Scientist: The nanobody covers a patch of strands and loops on a NusG-like N-terminal domain-containing protein from Mycoplasmatota.

Target: MENEMKWYMVTTIRGKEEKVVESLKNRVVSESLEEVISEFKVAMVPHITPSGKFKERNMFPGYIFVKMVMTNEAWFIVSCWIIRSKNKTYTSF

Starting nanobody: EVQLVESGGGLVQAGGSLRLSCVASGITDSGLLLAWYRQPPGNERDWVATIAGSMTEYADSVKGRFTVSRDNAKNTLYLQMNSLEPEDTATYYCWDDDNRIWGQGTLVTVSS

The predicted pose of the binder on its target:
């Protein structure tokens, strides 16, 4: 049976995406799950402000991206920080 | 060794359409987060569109006229530009956020 590491887009609290990712990173380390939950990303892309400054902007507020093998243990850890108010709590790529 | 090469730019009349392509070479992993930017003559590089997996987002100025898409098998990012206006004249660049690299750019000129 193949274990497949995939990106998942997961709903979370708008405006808290970076804090959620930091909390998840800490929990993954404390649970020794680095081999099944390998990466986290907030969709921050570069933007140039009207003043000419370079800043990053979250393109998908309320979402984070997690690279993981979808196991019950991995999902249990990740799901502690998601919003369950949507029809779909994650999408794989 | 990862490189992005844009193509498909050219001269087009207002109201016309173009499809831009951005081909990634030397990539060992699929990119999650890709984007299109444009730099009008004498101006700053502005964000146009972003795609992450199946999610897309657009700048207000192009929403409804431009469509970003990707073909992962060909490592190619597309920008379909419809109902082009002279204000869309710019050099268009693709951005791979995972590798933090820009393409070389392709010029689009929209004449009235």
């Amino acid at each position: 049976m193949e274990n497949e590491m995939k990106w998942y887009m997961v709903t979370t609290i708008r405006g808290k995406e970076e804090k959620v990712v930091e909390s998840l990173k800490n929990r993954v380390v404390s649970e020794s799950l680095e081999e099944v939950i390998s990466e986290f990303k907030v969709a921050m892309v570069p933007h140039i402000t009207p003043s000419g400054k370079f800043k990053e902007r979250n393109m998908f507020p309320g979402y984070i991206f997690v690279k993981m093998v979808m196991t019950n243990e991995a999902w249990f850890i990740v799901s502690c920080w998601i919003i369950r108010s949507k029809n779909k709590t994650y999408t794989s790529f | 060794e990862v490189q992005l090469v844009e193509s498909g730019g050219g001269l087009v009349q207002a109201g016309g359409s173009l499809r831009l392509s951005c081909v990634a070479s030397g990539i060992t992993d699929s990119g999650l987060l890709l984007a299109w930017y444009r730099q009008p003559p004498g101006n700053e590089r502005d964000w146009v569109a972003t795609i992450a997996g199946s999610m897309t987002e657009y700048a207000d100025s192009v929403k409804g006229r431009f469509t970003v898409s990707r073909d992962n098998a060909k490592n190619t990012l597309y920008l379909q530009m419809n109902s082009l206006e002279p204000e869309d004249t710019a050099t268009y660049y693709c951005w791979d956020d995972d590798n933090r690299i820009w393409g070389q750019g392709t010029l689009v000129t929209v004449s009235s």

What is that surface like?

Colleague: Largely hydrophobic, with Trp7, Met9, Val45, Pro46, Met59, Phe60, Phe65 and Phe93 alongside charged Lys41 and Glu56. Numbering is sequential along each chain, not an antibody scheme. All structures and binding changes here are computed, with no measurement to confirm them.

Scientist: The binder's CDR3 Asp97 forms a salt bridge with target Lys41. Would you estimate that Asp97→Gln strengthens, weakens or preserves binding?

Colleague: Preserves it, by this estimate. Glutamine hydrogen-bonds to the target's Val42 backbone, perhaps offsetting the lost bridge. The parent sequence, our best so far, stays.

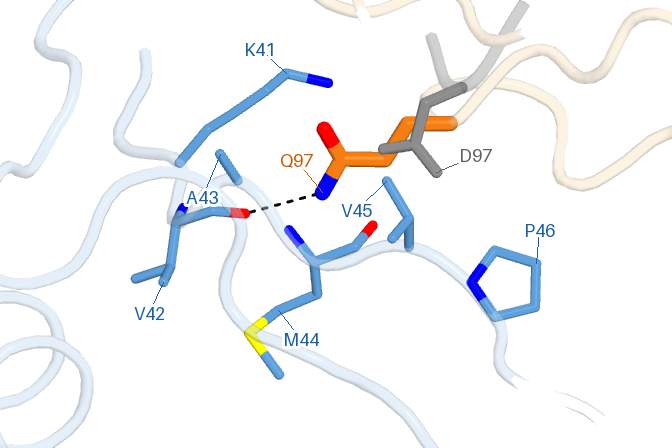
Asp97→Gln near target Lys41 and Val42, with the old side chain gray, the new orange and target residues blue. In every panel, a dashed line is a polar contact in that particular model; some don't hold up in repeat predictions, and the text doesn't count them.

Scientist: CDR2 Met55 rests against target Met9, Phe60 and Tyr63. How does Met55→Trp alter recognition?

Colleague: Predicted recognition worsens. Tryptophan keeps Met9 but trades the other two for Thr91 and Phe93. Flexible methionine probably fits better.

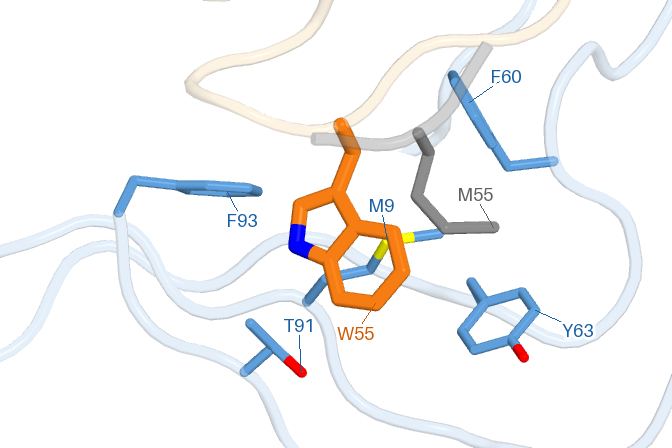
Met55→Trp with target Met9, Phe60 and Phe93.

Scientist: CDR2 Thr50 touches target Met59 and Phe60. What is the net effect of Thr50→Asp?

Colleague: A large predicted loss, with no reliable docking. Burying a charge against those hydrophobic residues is probably costly.

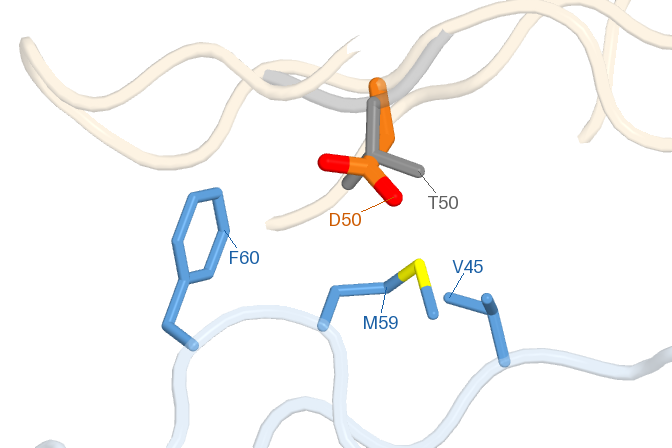
Thr50→Asp overlaid on the parent pose, with target Met59 and Phe60.

Scientist: CDR1 Leu32 contacts target Trp7, Lys41, Phe65 and Phe93. Your estimate for Leu32→Phe?

Colleague: Stronger binding, by this estimate. Phenylalanine gives up Lys41 but keeps the three aromatics, which likely suit its flat ring. Binder Ser54 and Met55 also gain Phe93. This mutant becomes the parent sequence.

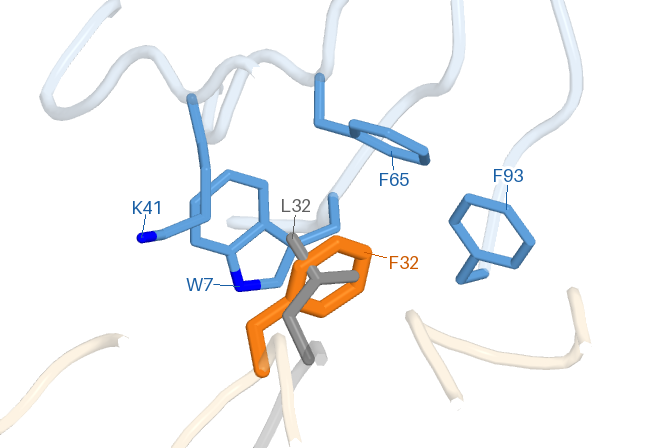
Leu32→Phe among target Trp7, Phe65 and Phe93.

Scientist: Binder Leu33 touches target Lys41, Ala43 and Val45. Asp98 pairs with Lys41, near like-charged Glu39, and Arg100 pairs with target Glu56. How does Leu33→Phe + Asp98→Pro + Arg100→Phe alter recognition?

Colleague: It worsens sharply in the prediction, leaving no trustworthy pose. Removing both salt-bridging residues could contribute, but the edits can't be separated.

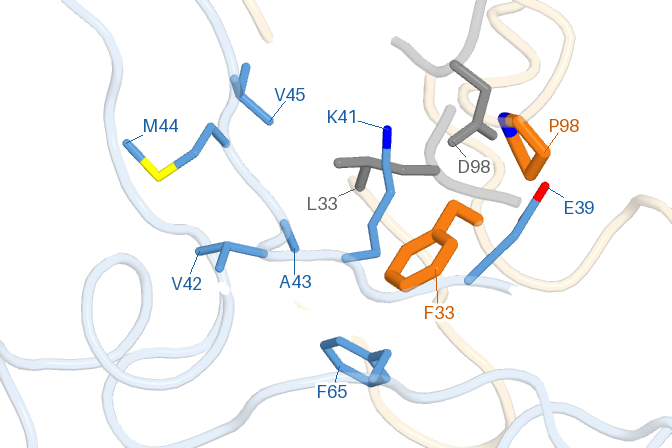
Leu33→Phe and Asp98→Pro near target Glu39, Lys41 and Val45.

Scientist: CDR2 Ala52 sits against target Phe60 and Phe65. What does Ala52→Leu do overall?

Colleague: It brings a predicted loss. Leucine touches the same rings, while binder Ser54 loses Phe93. The added bulk may displace the loop.

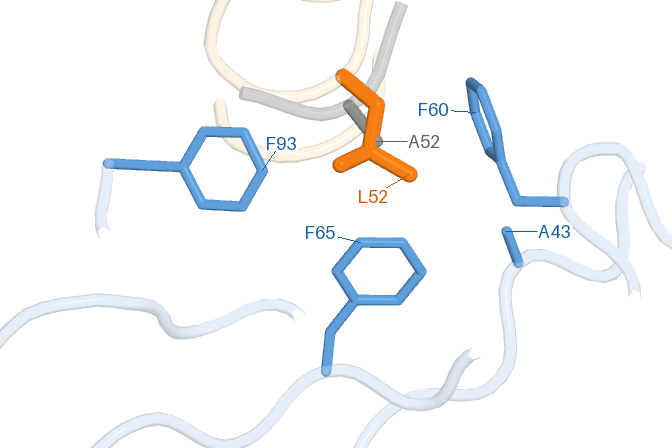
Ala52→Leu beside target Phe60 and Phe65.

Scientist: Binder Gly53 only grazes target Phe93. Changing it with those two packing residues, does Leu33→Ile + Ala52→Pro + Gly53→Leu strengthen binding?

Colleague: It weakens greatly, by this estimate, and placement becomes uncertain. Proline might distort CDR2, though no edit is isolated.

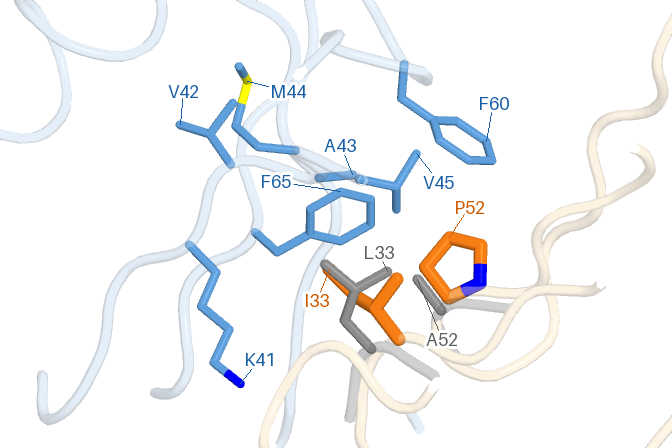
Leu33→Ile and Ala52→Pro with target Val45, Phe60 and Phe65.

Scientist: Binder Phe32 meets the three aromatics, Thr56 brushes target Phe60, and Arg100 bridges to Glu56. How is recognition with Phe32→Trp + Thr56→Ser + Arg100→Ile?

Colleague: Much worse, as modelled. Tryptophan adds target Lys41, Val42 and Ala43, and serine still brushes Phe60, but isoleucine finds no lasting partner. Crowding or the missing bridge could be responsible.

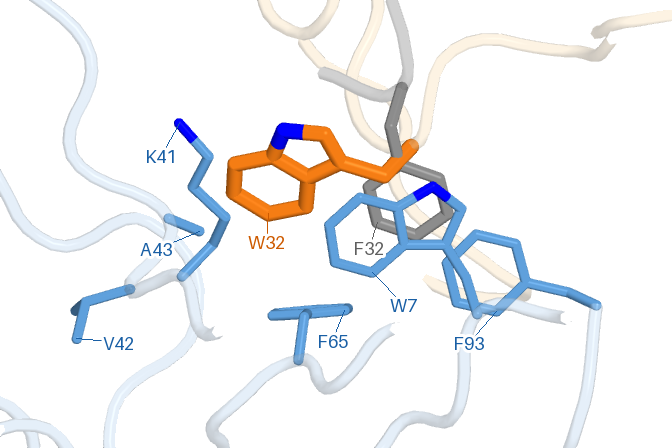
Phe32→Trp with target Trp7, Lys41, Phe65 and Phe93.

Scientist: In CDR2, Ser54 leans on target Phe93, between Ala52 and Thr56 at Phe60. What is the net effect of Ala52→Ser + Ser54→Ala + Thr56→Gln?

Colleague: A large predicted loss. All three keep their partners, and only binder Met55 loses Phe93, so the contacts explain little.

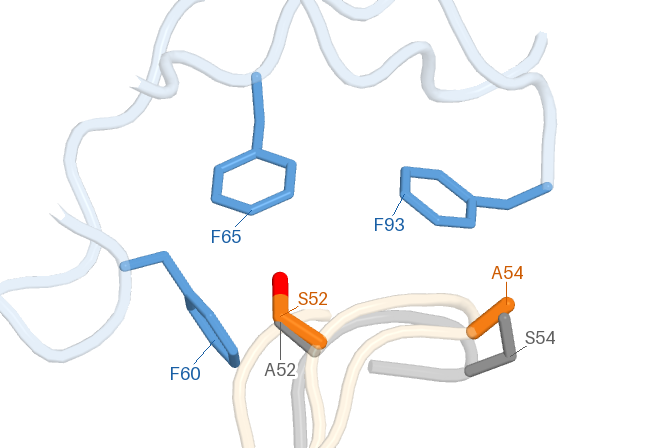
Ala52→Ser and Ser54→Ala near target Phe60, Phe65 and Phe93.

Scientist: Binder Glu57, like Ala52, touches target Phe60. Your estimate for Ala52→Val + Glu57→Met + Arg100→Thr, which also alters Glu56's partner?

Colleague: Much weaker predicted binding. Valine adds target Phe93 and methionine adds Met59, but threonine makes no stable contact. The extra packing may not repay the lost bridge or tighter fit.

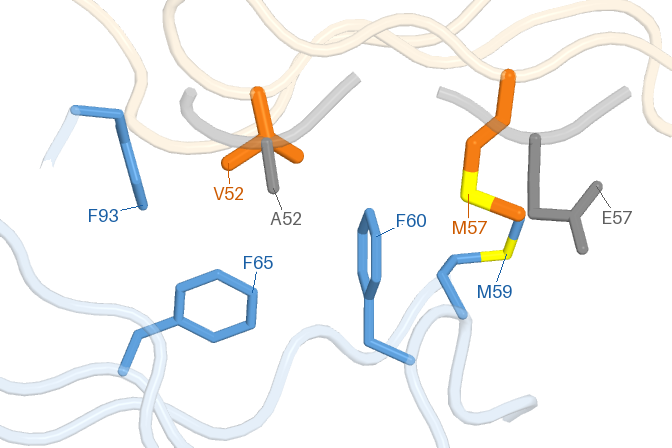
Ala52→Val and Glu57→Met with target Met59, Phe60 and Phe93.

Scientist: Back to binder Asp97, paired with Lys41. How does Asp97→Tyr alter recognition?

Colleague: Predicted recognition worsens. Tyrosine lies against Lys41 and bonds to the Val42 backbone, while binder Leu33, Ala52 and Ser54 each lose a contact. Since glutamine is tolerated, bulk is a likelier cause than lost charge.

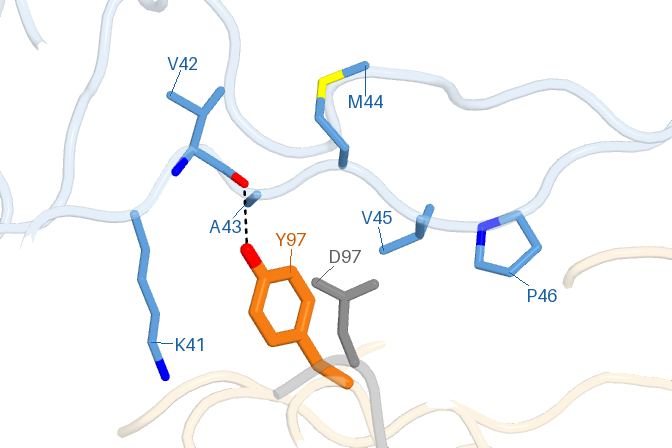
Asp97→Tyr near target Lys41 and Val42.

Scientist: Binder Phe32 and Ala52 face the target's aromatics, and Thr50 touches Met59. What comes of Phe32→Met + Thr50→Asp + Ala52→Tyr?

Colleague: A large predicted loss, without a dependable pose. Thr50→Asp does that alone in the starting sequence, so it may suffice here.

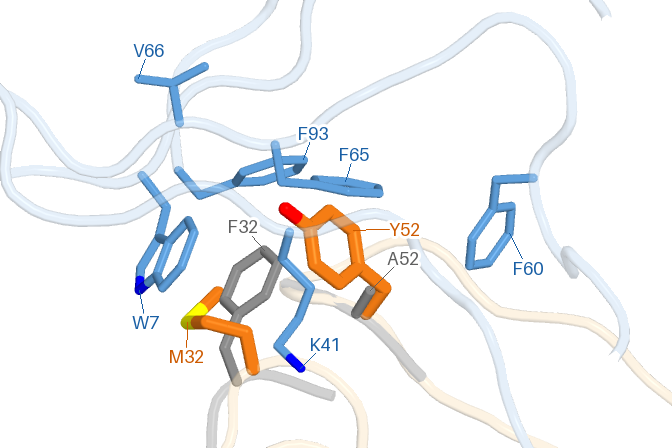
Phe32→Met and Ala52→Tyr overlaid on the parent pose, with target Trp7, Phe60 and Phe65.

Scientist: CDR3 Trp95 covers target Pro46. With Ala52 at the rings and Asp97 at Lys41, does Ala52→Tyr + Trp95→Ile + Asp97→Glu preserve binding?

Colleague: It weakens greatly, by this estimate, with no settled complex. Tyrosine may crowd the rings, or isoleucine may cover Pro46 poorly.

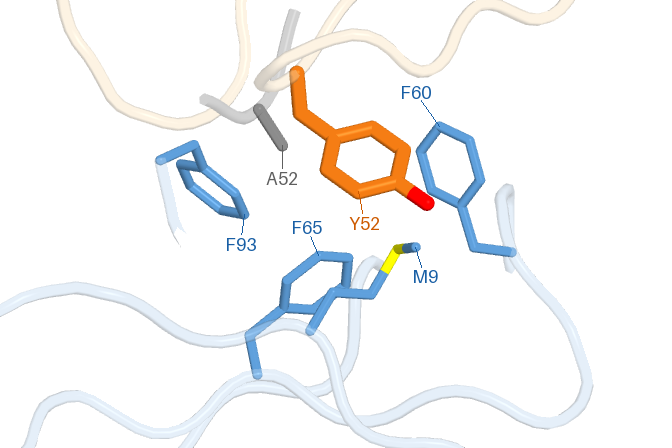
Ala52→Tyr near target Phe60, Phe65 and Phe93.

Scientist: How does Glu57→Trp, at the binder's contact with Phe60, alter recognition?

Colleague: Predicted recognition worsens greatly. Tryptophan reaches target Met9 as well, but the pose shifts and binder Leu33 leaves Ala43 and Val45. The large ring probably levers the binder aside.

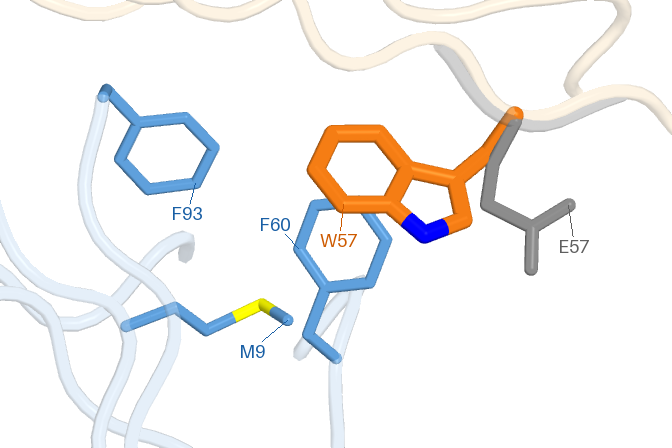
Glu57→Trp with target Met9 and Phe60, the old binder overlaid on the mutant's pose.

Scientist: Binder Thr50 touches Met59, Gly53 grazes Phe93, and Asp97 pairs with Lys41. What is the net effect of Thr50→Leu + Gly53→Leu + Asp97→Asn?

Colleague: A predicted gain. Leu50 spans target Met59 and Phe60, while Leu53 meets Trp7, Phe65 and Phe93. Asn97 touches Val45 and, like binder Arg100, hydrogen-bonds to the Met44 backbone. Fuller hydrophobic cover and backbone bonding plausibly help, though no edit earns sole credit. All three enter the parent sequence.

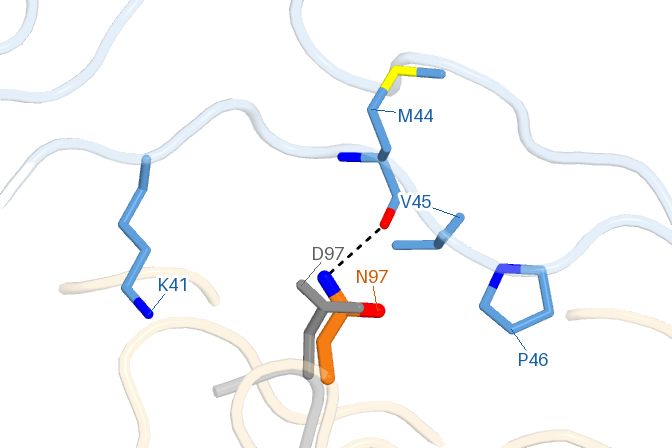
Asp97→Asn near target Lys41, Met44 and Val45.

Scientist: Binder Phe32 now contacts Trp7, Lys41 and Phe65. Your estimate for reverting with Phe32→Leu?

Colleague: Weaker binding, by this estimate. Leucine keeps those partners, but binder Met55 loses Phe65 and Phe93. The ring seems to support neighbouring packing too.

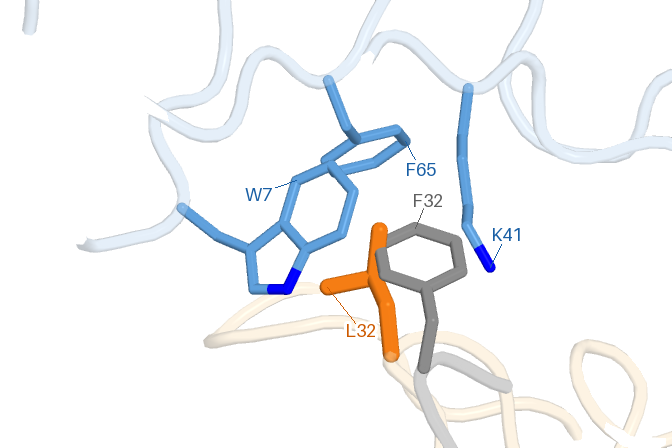
Phe32→Leu with target Trp7, Lys41 and Phe65.

Scientist: Binder Phe32 and Leu53 share Trp7 and Phe65, and Asn97 bonds to Met44. How does Phe32→Ser + Leu53→Phe + Asn97→Lys alter recognition?

Colleague: It is predicted to worsen greatly. Phe53 keeps the aromatics and Lys97 the backbone bond, but serine merely skims Lys41. The vacated ring site is a likely contributor, as is positive charge near Lys41.

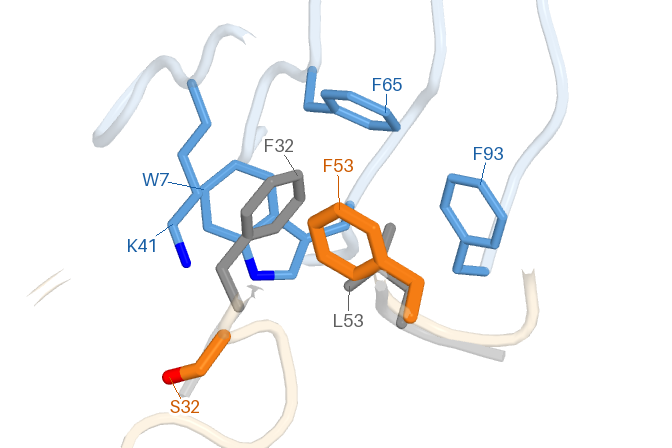
Leu53→Phe and Phe32→Ser among target Trp7, Lys41, Phe65 and Phe93.

Scientist: Which design comes out best?

Colleague: The one carrying Leu32→Phe + Thr50→Leu + Gly53→Leu + Asp97→Asn. Its predicted binding is far better than the start's, with moderate confidence in the interface.

Final sequence: EVQLVESGGGLVQAGGSLRLSCVASGITDSGFLLAWYRQPPGNERDWVALIALSMTEYADSVKGRFTVSRDNAKNTLYLQMNSLEPEDTATYYCWDNDNRIWGQGTLVTVSS

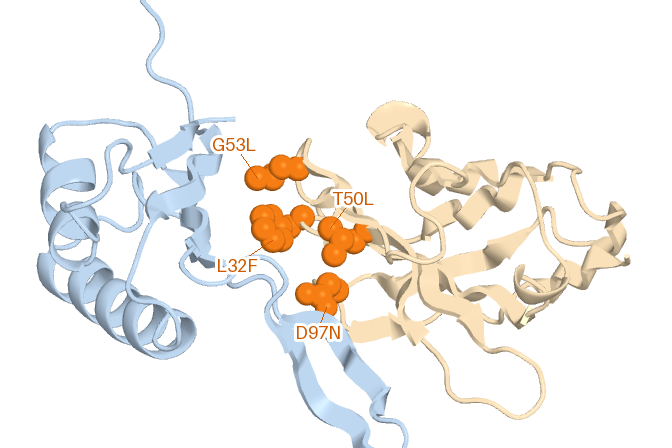
The final complex, with the target pale blue, the binder pale orange and changed side chains as orange spheres.

Scientist: What does this target want from a binder?

Colleague: The predictions favor well-fitted hydrophobic cover. Binder Phe32 and Leu53 lie over target Trp7 and Phe65, Leu50 over Met59 and Phe60, and flexible Met55 between Met9 and the phenylalanines, with small Ala52 alongside. Binder Leu33 covers Ala43 and Val45, while Tyr37 and Trp95 hold Pro46.

On the polar side, they favor an amide at binder position 97 bonding to target backbone, with Asp98 and Arg100 paired to Lys41 and Glu56, although those two are never edited alone. They disfavor aspartate at binder position 50, extra bulk at 52, tryptophan at 55 or 57, and tyrosine at 97.